# Substitutions in a minibinder against Gemmiger RuvC

The target was the crossover junction endodeoxyribonuclease RuvC from Gemmiger.

Target sequence: MRVLGIDPGYAIVGWGVVEYISNRFAPIGYGAVITEKDTPFEQRLVEIYESVFDICKRYQPEALSIEKLYYQHNQTTVIGVAEARGVILLAAAQCGVPIYEYTPMQVKQAITGYGKAVKKQIQEMTRIMLHLESVPKPDDTADALGMAIAHCHCSRSRLMGTPVS

Starting binder: ELEELIQEVIDEILEILIEAFPDVRVIRKPEHRYIKIEFLSPASSKEIESYMDLVMEVREAKSKEELEELRERLRELLRERRRRRRR

The predicted pose of the binder on its target:
Amino acid sequence: MRVLGIDPGYAIVGWGVVEYISNRFAPIGYGAVITEKDTPFEQRLVEIYESVFDICKRYQPEALSIEKLYYQHNQTTVIGVAEARGVILLAAAQCGVPIYEYTPMQVKQAITGYGKAVKKQIQEMTRIMLHLESVPKPDDTADALGMAIAHCHCSRSRLMGTPVS
Amino acid sequence: ELEELIQEVIDEILEILIEAFPDVRVIRKPEHRYIKIEFLSPASSKEIESYMDLVMEVREAKSKEELEELRERLRELLRERRRRRRR
Repeated sequence: MRVLGIDPGYAIVGWGVVEYISNRFAPIGYGAVITEKDTPFEQRLVEIYESVFDICKRYQPEALSIEKLYYQHNQTTVIGVAEARGVILLAAAQCGVPIYEYTPMQVKQAITGYGKAVKKQIQEMTRIMLHLESVPKPDDTADALGMAIAHCHCSRSRLMGTPVS
Repeated sequence: ELEELIQEVIDEILEILIEAFPDVRVIRKPEHRYIKIEFLSPASSKEIESYMDLVMEVREAKSKEELEELRERLRELLRERRRRRRR
């Protein structure tokens, strides 16, 4: 099973492709799409869309795993993240890649076995499970790899549906 | 002017990454001010991480003084790499 994990954002989009075979994980490729502060927002969306489309075509994942977006009062950046998330989902859909979303608690449970793990614990377990020398940087990349692992563990039970249109 | 200097230091670090680590791929479009960084497995290492941390810190530099401190950190990493390659 090959899964693309995404940590969505508009300044930094983390991504990671993981293969899960015979109860073993292997990292296939991972990285980040970074847009700079003075980039017009619509141009950021173009770069994010094109990058995710290219990743989907190159790696041909069987699923995309993405973190559920949380709304918080007085969080003006959440709209920008939602818009970036939208173009990520569009790119995957156009490539025929099924999409699954997970909450932070689901990811923590899937990776560490308990829902109260802290971020560094999740990242270190991700490193161990993928047999990497060190936790990838930026953190968004490591978080995206964690999203891919979470789907691999949850896929037997189909805990998440597809995103709404 | 500060932003332009930031981008020059980022370019310098990314060129080092490309030249030193064949499993790191960087696509940069200066006209769009974006960077796509790809690590082919098993690219992750402590040395690569150190350069990536520096890229992320340089992006957030707020003064020429801070940027020069980060450039000195880059020089230290390059000196450490030179020592490791000698046997």

All structures and binding effects described here were computed, not measured.

## The second strand and the loop that follows it

When S41G was introduced into the binder, predicted binding improved. Ser41, in the loop after the second strand, had rested against target Pro27 and Ile28 and hydrogen-bonded to the Pro27 backbone. Glycine instead made a backbone-to-backbone hydrogen bond with Ile28, so shedding the side chain probably let the loop extend its pairing with the target strand. Binder Lys36 gained a salt bridge to target Glu47, while binder Lys29 lost its bridges to Glu47 and Glu50. This mutant became the working design.

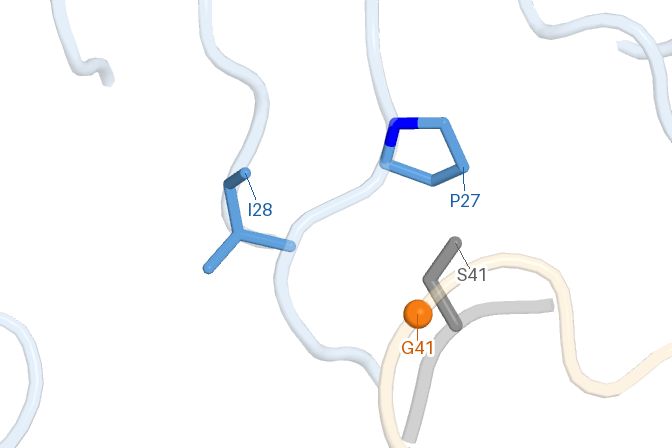
S41G beside target Pro27 and Ile28, with the old side chain gray, the new one orange and target residues blue, as in all the close-ups. Here and below, any dashes link polar atoms that lie close in one sampled model; only those that persist from model to model count as bonds in the text.

For R28E/F39W, the prediction was much weaker binding. Binder Arg28, in a loop, had only grazed target Glu36, whereas Phe39, on the second strand, had paired with the backbone of target Tyr30 and lain against Tyr30 and Gly31. The mutant could not be placed reliably on the target. Charge repulsion or an oversized ring could be responsible, but the substitutions were not tested separately.

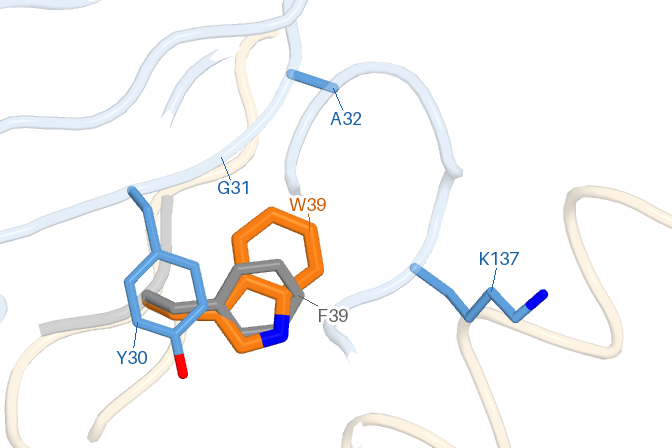
F39W with target Tyr30, Gly31, Ala32 and Lys137.

S45K was a large predicted step back from the working design. Binder Ser45, in the loop before the second helix, had hydrogen-bonded through its backbone to target Ser134. Lysine kept that bond and added contact with target Glu133, while binder Met56 lost touch with target Ile34. These modest changes did not explain so large a drop.

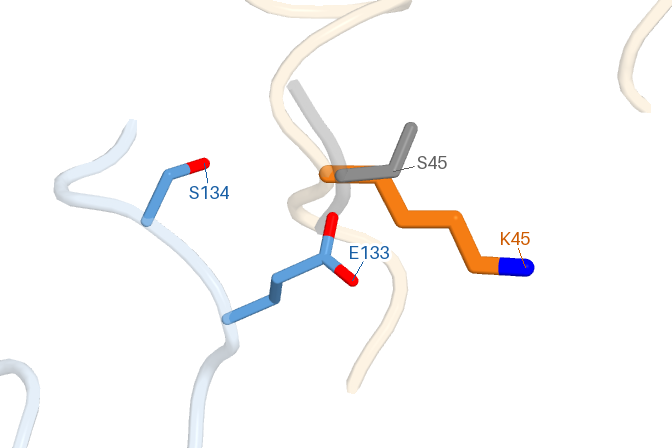
S45K with target Glu133 and Ser134.

With G41L, modelled binding fell sharply. The backbone bond from binder Gly41 to target Ile28 disappeared, and leucine merely brushed target Tyr30. Since glycine had also outperformed serine, this turn seemed to need the close approach or backbone freedom that comes with having no side chain.

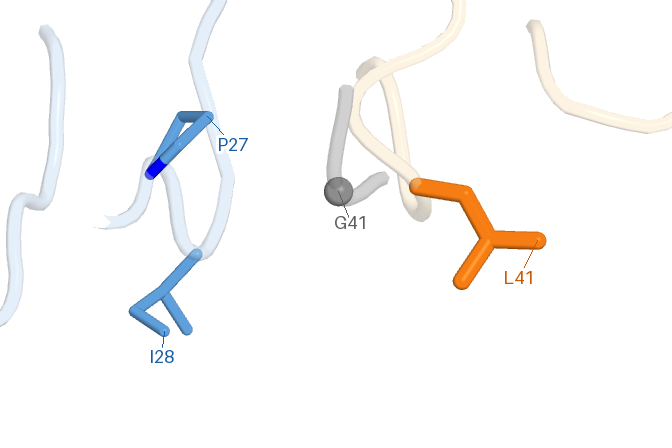
G41L with target Pro27 and Ile28.

Introducing S44P/M56S was predicted to weaken binding greatly. In the binder loop, Ser44 had touched target Leu132 and hydrogen-bonded to Ser134; on the second helix, Met56 had sat against target Ile34 and Pro138. No dependable model of the complex emerged. Proline cannot donate hydrogen bonds and serine offers little hydrophobic surface, so either substitution might have done the damage.

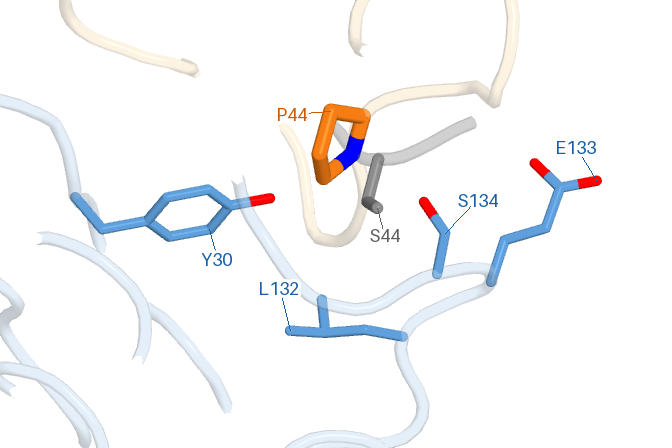
S44P with target Tyr30, Leu132, Glu133 and Ser134.

The computed verdict on F39Y was essentially no change. Tyrosine preserved the phenylalanine's backbone pairing with target Tyr30 and its contact with Tyr30 and Gly31, and added a hydrogen bond to the target Lys137 backbone. Binder Ser44, meanwhile, lost contact with target Leu132. The hydroxyl evidently fitted but brought no net benefit, and Phe39 stayed.

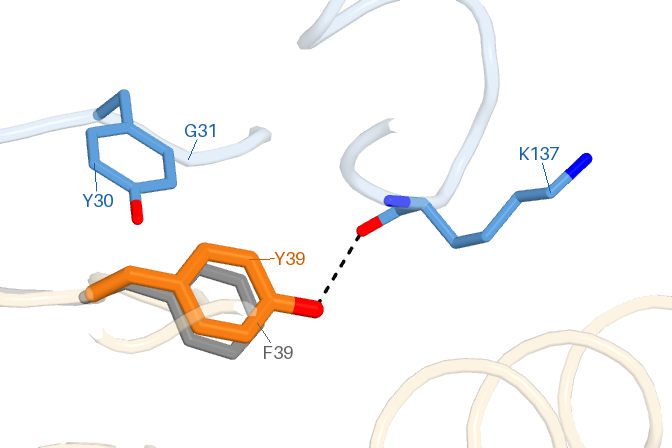
F39Y with target Tyr30, Gly31 and Lys137.

I37V came out level with the working design in predicted binding. This residue on the binder's second strand engaged target Ala32 backbone to backbone, as valine did too. Both side chains are beta-branched and suit a strand, which probably made the exchange harmless. It was not kept.

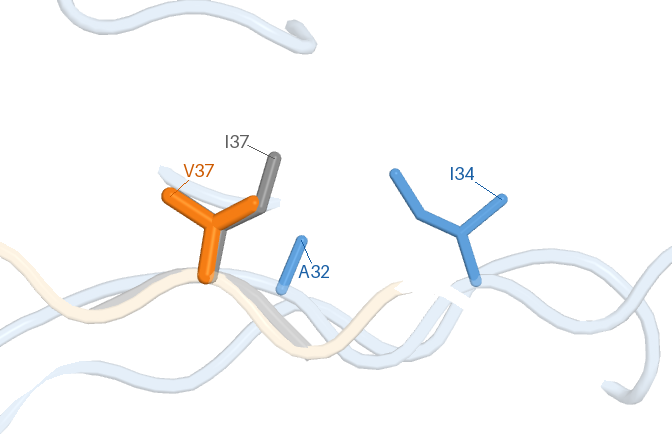
I37V with target Ala32 and Ile34.

With A43L, predicted binding went down steeply. Ala43, in the binder loop, had made a backbone hydrogen bond to target Tyr30, whereas leucine was left with only glancing contact. As at position 41, bulk seemed to keep the loop from settling against the target. Binder Lys29 regained its salt bridges to target Glu47 and Glu50, as it had in G41L, without rescuing either mutant.

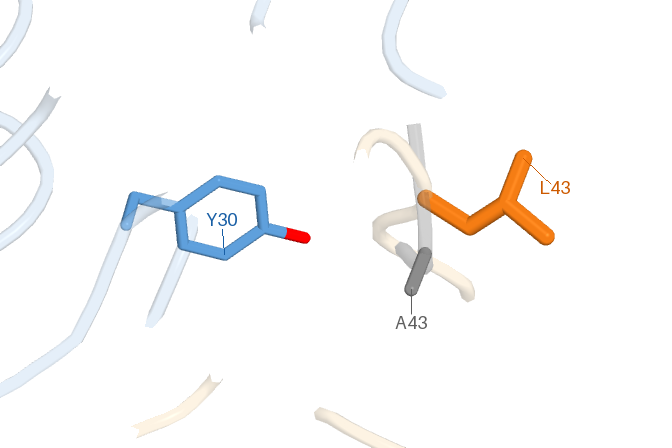
A43L with target Tyr30.

## The second strand and the second helix

When F39K/K46P was introduced, modelled binding improved. Binder Lys39 retained the pairing and side-chain contact with target Tyr30, gave up the phenylalanine's contact with Gly31, and hydrogen-bonded to the target Lys137 backbone. At the start of the second helix, Pro46 settled against target Glu133, which Lys46 had hardly reached. Binder Ser44 gained a backbone bond with Glu133, although some bonding to target Ser134 was lost.

Proline often suits a helix's first turn and may have steadied the adjoining loop. Neither substitution was tested alone, and F39Y had reached the Lys137 backbone without benefit, so that bond was not an obvious explanation. Both were carried into the working design.

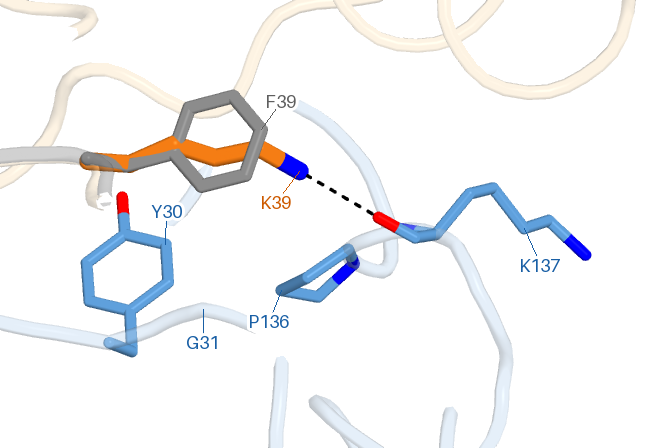
F39K with target Tyr30, Gly31, Pro136 and Lys137.

For E38D, the prediction was a severe loss of binding. Glu38, on the binder's second strand, had lain against target Trp15, formed a salt bridge with Arg58 and hydrogen-bonded to Tyr59. Aspartate kept only the Trp15 contact, and binder Lys36 also lost its bonds to target Glu47 and Ser51. The charge was unchanged, so the likely problem was reach: the side chain was one methylene too short.

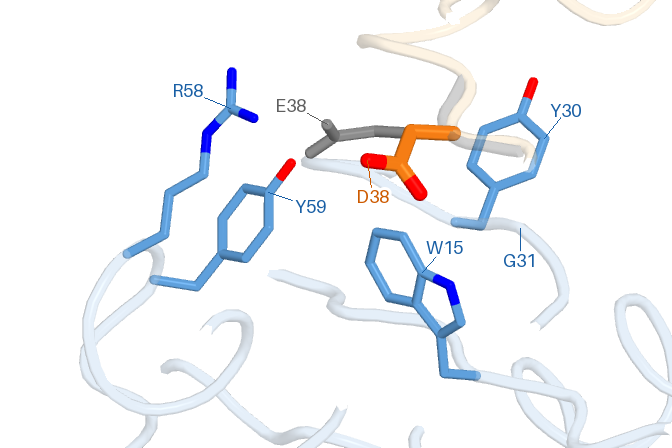
E38D with target Trp15, Tyr30, Gly31, Arg58 and Tyr59.

K36F/I37V left predicted binding about where the working design had it. Binder Lys36, on the second strand, had bonded to target Glu47 and Ser51; phenylalanine instead nestled among target Trp15, Val33, Ser51 and Ile55. Val37 kept the pairing with target Ala32 and added a backbone bond to Trp15. Because I37V alone had been neutral earlier, hydrophobic contact plausibly made up for the lost polar bonds. Neither substitution was retained.

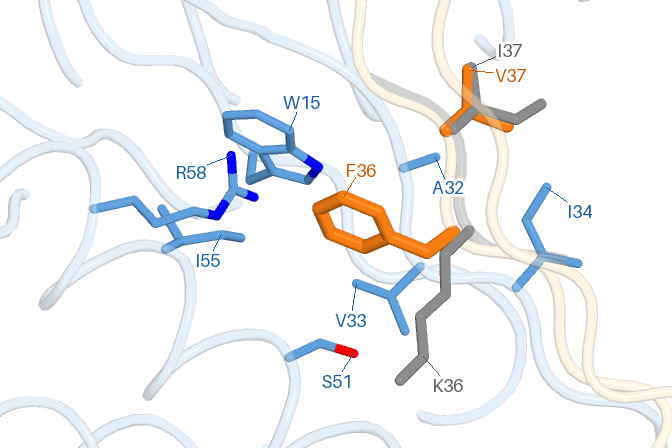
K36F/I37V with target Trp15, Ala32, Val33, Ile34, Ser51, Ile55 and Arg58.

Introducing I37M/E49D weakened predicted binding drastically. Binder Ile37 had paired with target Ala32, and Glu49, on the second helix, had stretched along target Ser134, Pro136 and Lys137 and hydrogen-bonded to the Lys137 backbone. The mutant's position on the target was too uncertain to interpret. Losing beta-branching in the strand or shortening the acid could each have mattered.

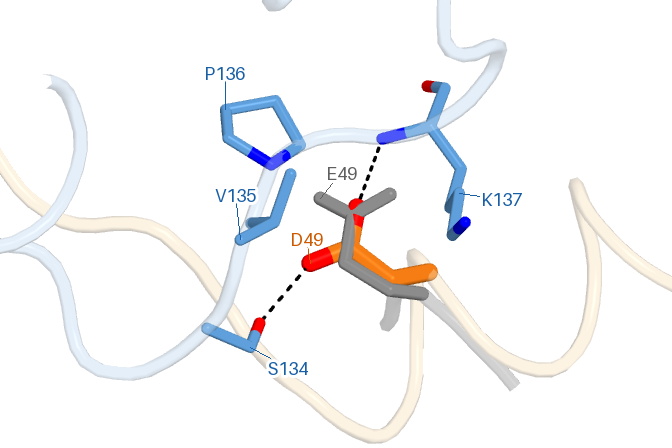
E49D with target Ser134, Val135, Pro136 and Lys137.

The computed call on K39M/L40V was reduced binding. Binder Met39 stayed paired with target Tyr30 but lacked the lysine's bond to the Lys137 backbone. Position 40, on the same strand, had little target contact as either leucine or valine. Binder Gly41 lost its bond to Tyr30 and Ser44 its backbone pairing with target Glu133, suggesting a loosened loop, though the blame could not be assigned to either substitution.

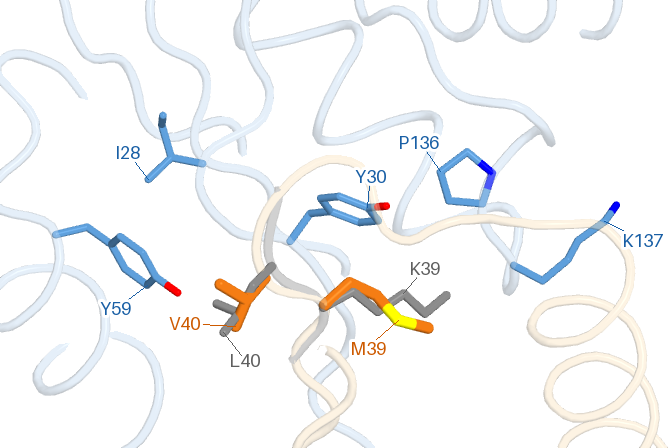
K39M/L40V with target Ile28, Tyr30, Tyr59, Pro136 and Lys137.

M52W was a predicted regression from the working design. On the binder's second helix, tryptophan leaned on target Lys137 as methionine had, finding no new partner. Salt bridges from binder Arg28 to target Glu36 and from binder Glu60 to target Lys37 were lost. The larger ring may have nudged the binder out of position.

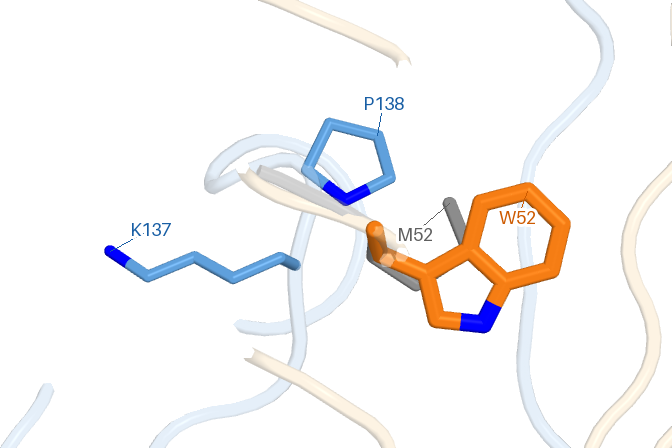
M52W with target Lys137 and Pro138.

## The loop before the second strand

With H32T, modelled binding stayed put. Binder His32 had no persistent target contact in the working design, whereas threonine touched and hydrogen-bonded to target Thr39 and Glu47. However, binder Arg33 lost its backbone pairing with target Glu36, and binder Arg28 lost its salt bridge to the same residue. The loop appeared to have traded one set of interactions for another, and His32 was kept.

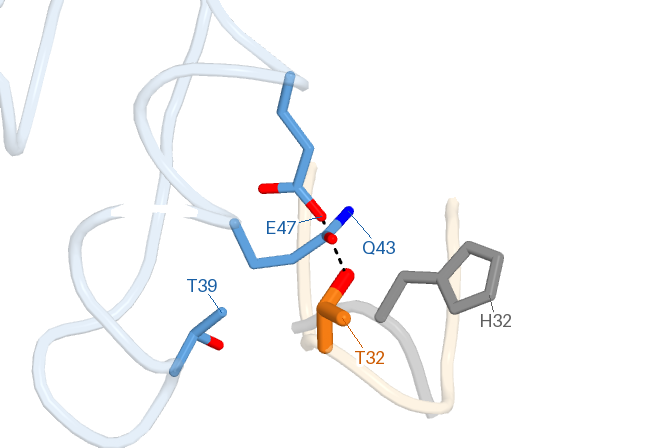
H32T with target Thr39, Gln43 and Glu47.

## What the target wants from a binder

The best design combined F39K/S41G/K46P. It was predicted to bind far better than the starting binder, with a confidently modelled interface.

Final binder: ELEELIQEVIDEILEILIEAFPDVRVIRKPEHRYIKIEKLGPASSPEIESYMDLVMEVREAKSKEELEELRERLRELLRERRRRRRR

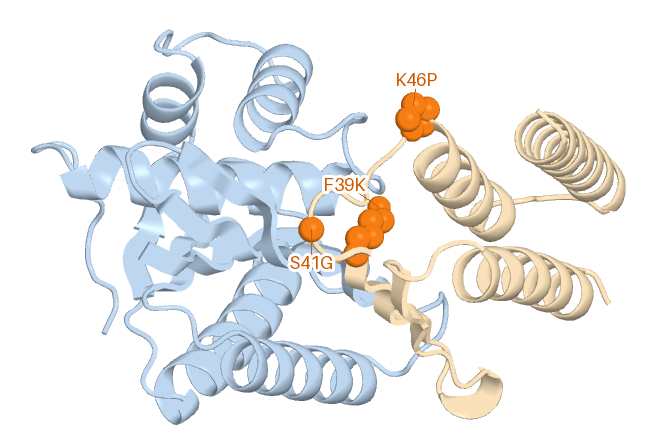
The whole final complex, with the target pale blue, the binder pale orange and the side chains that differ from the start shown as orange spheres.

The predictions favored a binder strand paired along the target's edge, with binder positions 35, 37, 39 and 41 meeting the backbones of target Ile34, Ala32, Tyr30 and Ile28. On the binder, they favored glycine at 41, a small residue at 43, and glutamate at 38, long enough to reach target Arg58 and Tyr59. Position 37 accepted isoleucine or valine, and 36 appeared to take either lysine or an aromatic ring. Lys39 and Pro46 were favored as a pair.

Binder Ser44, Glu49 and Met52 lay along the target loop from Leu132 to Lys137, and Met56 covered target Ile12, Ile34 and Pro138. Of these, only Met52 was changed alone, so the needs of the others were less certain.

The predictions argued against leucine at binder position 41 or 43, lysine at 45, aspartate at 38 and tryptophan at 52. Extra contacts did not reliably help; the favored designs preserved the strand pairing and kept the following loop close to the target.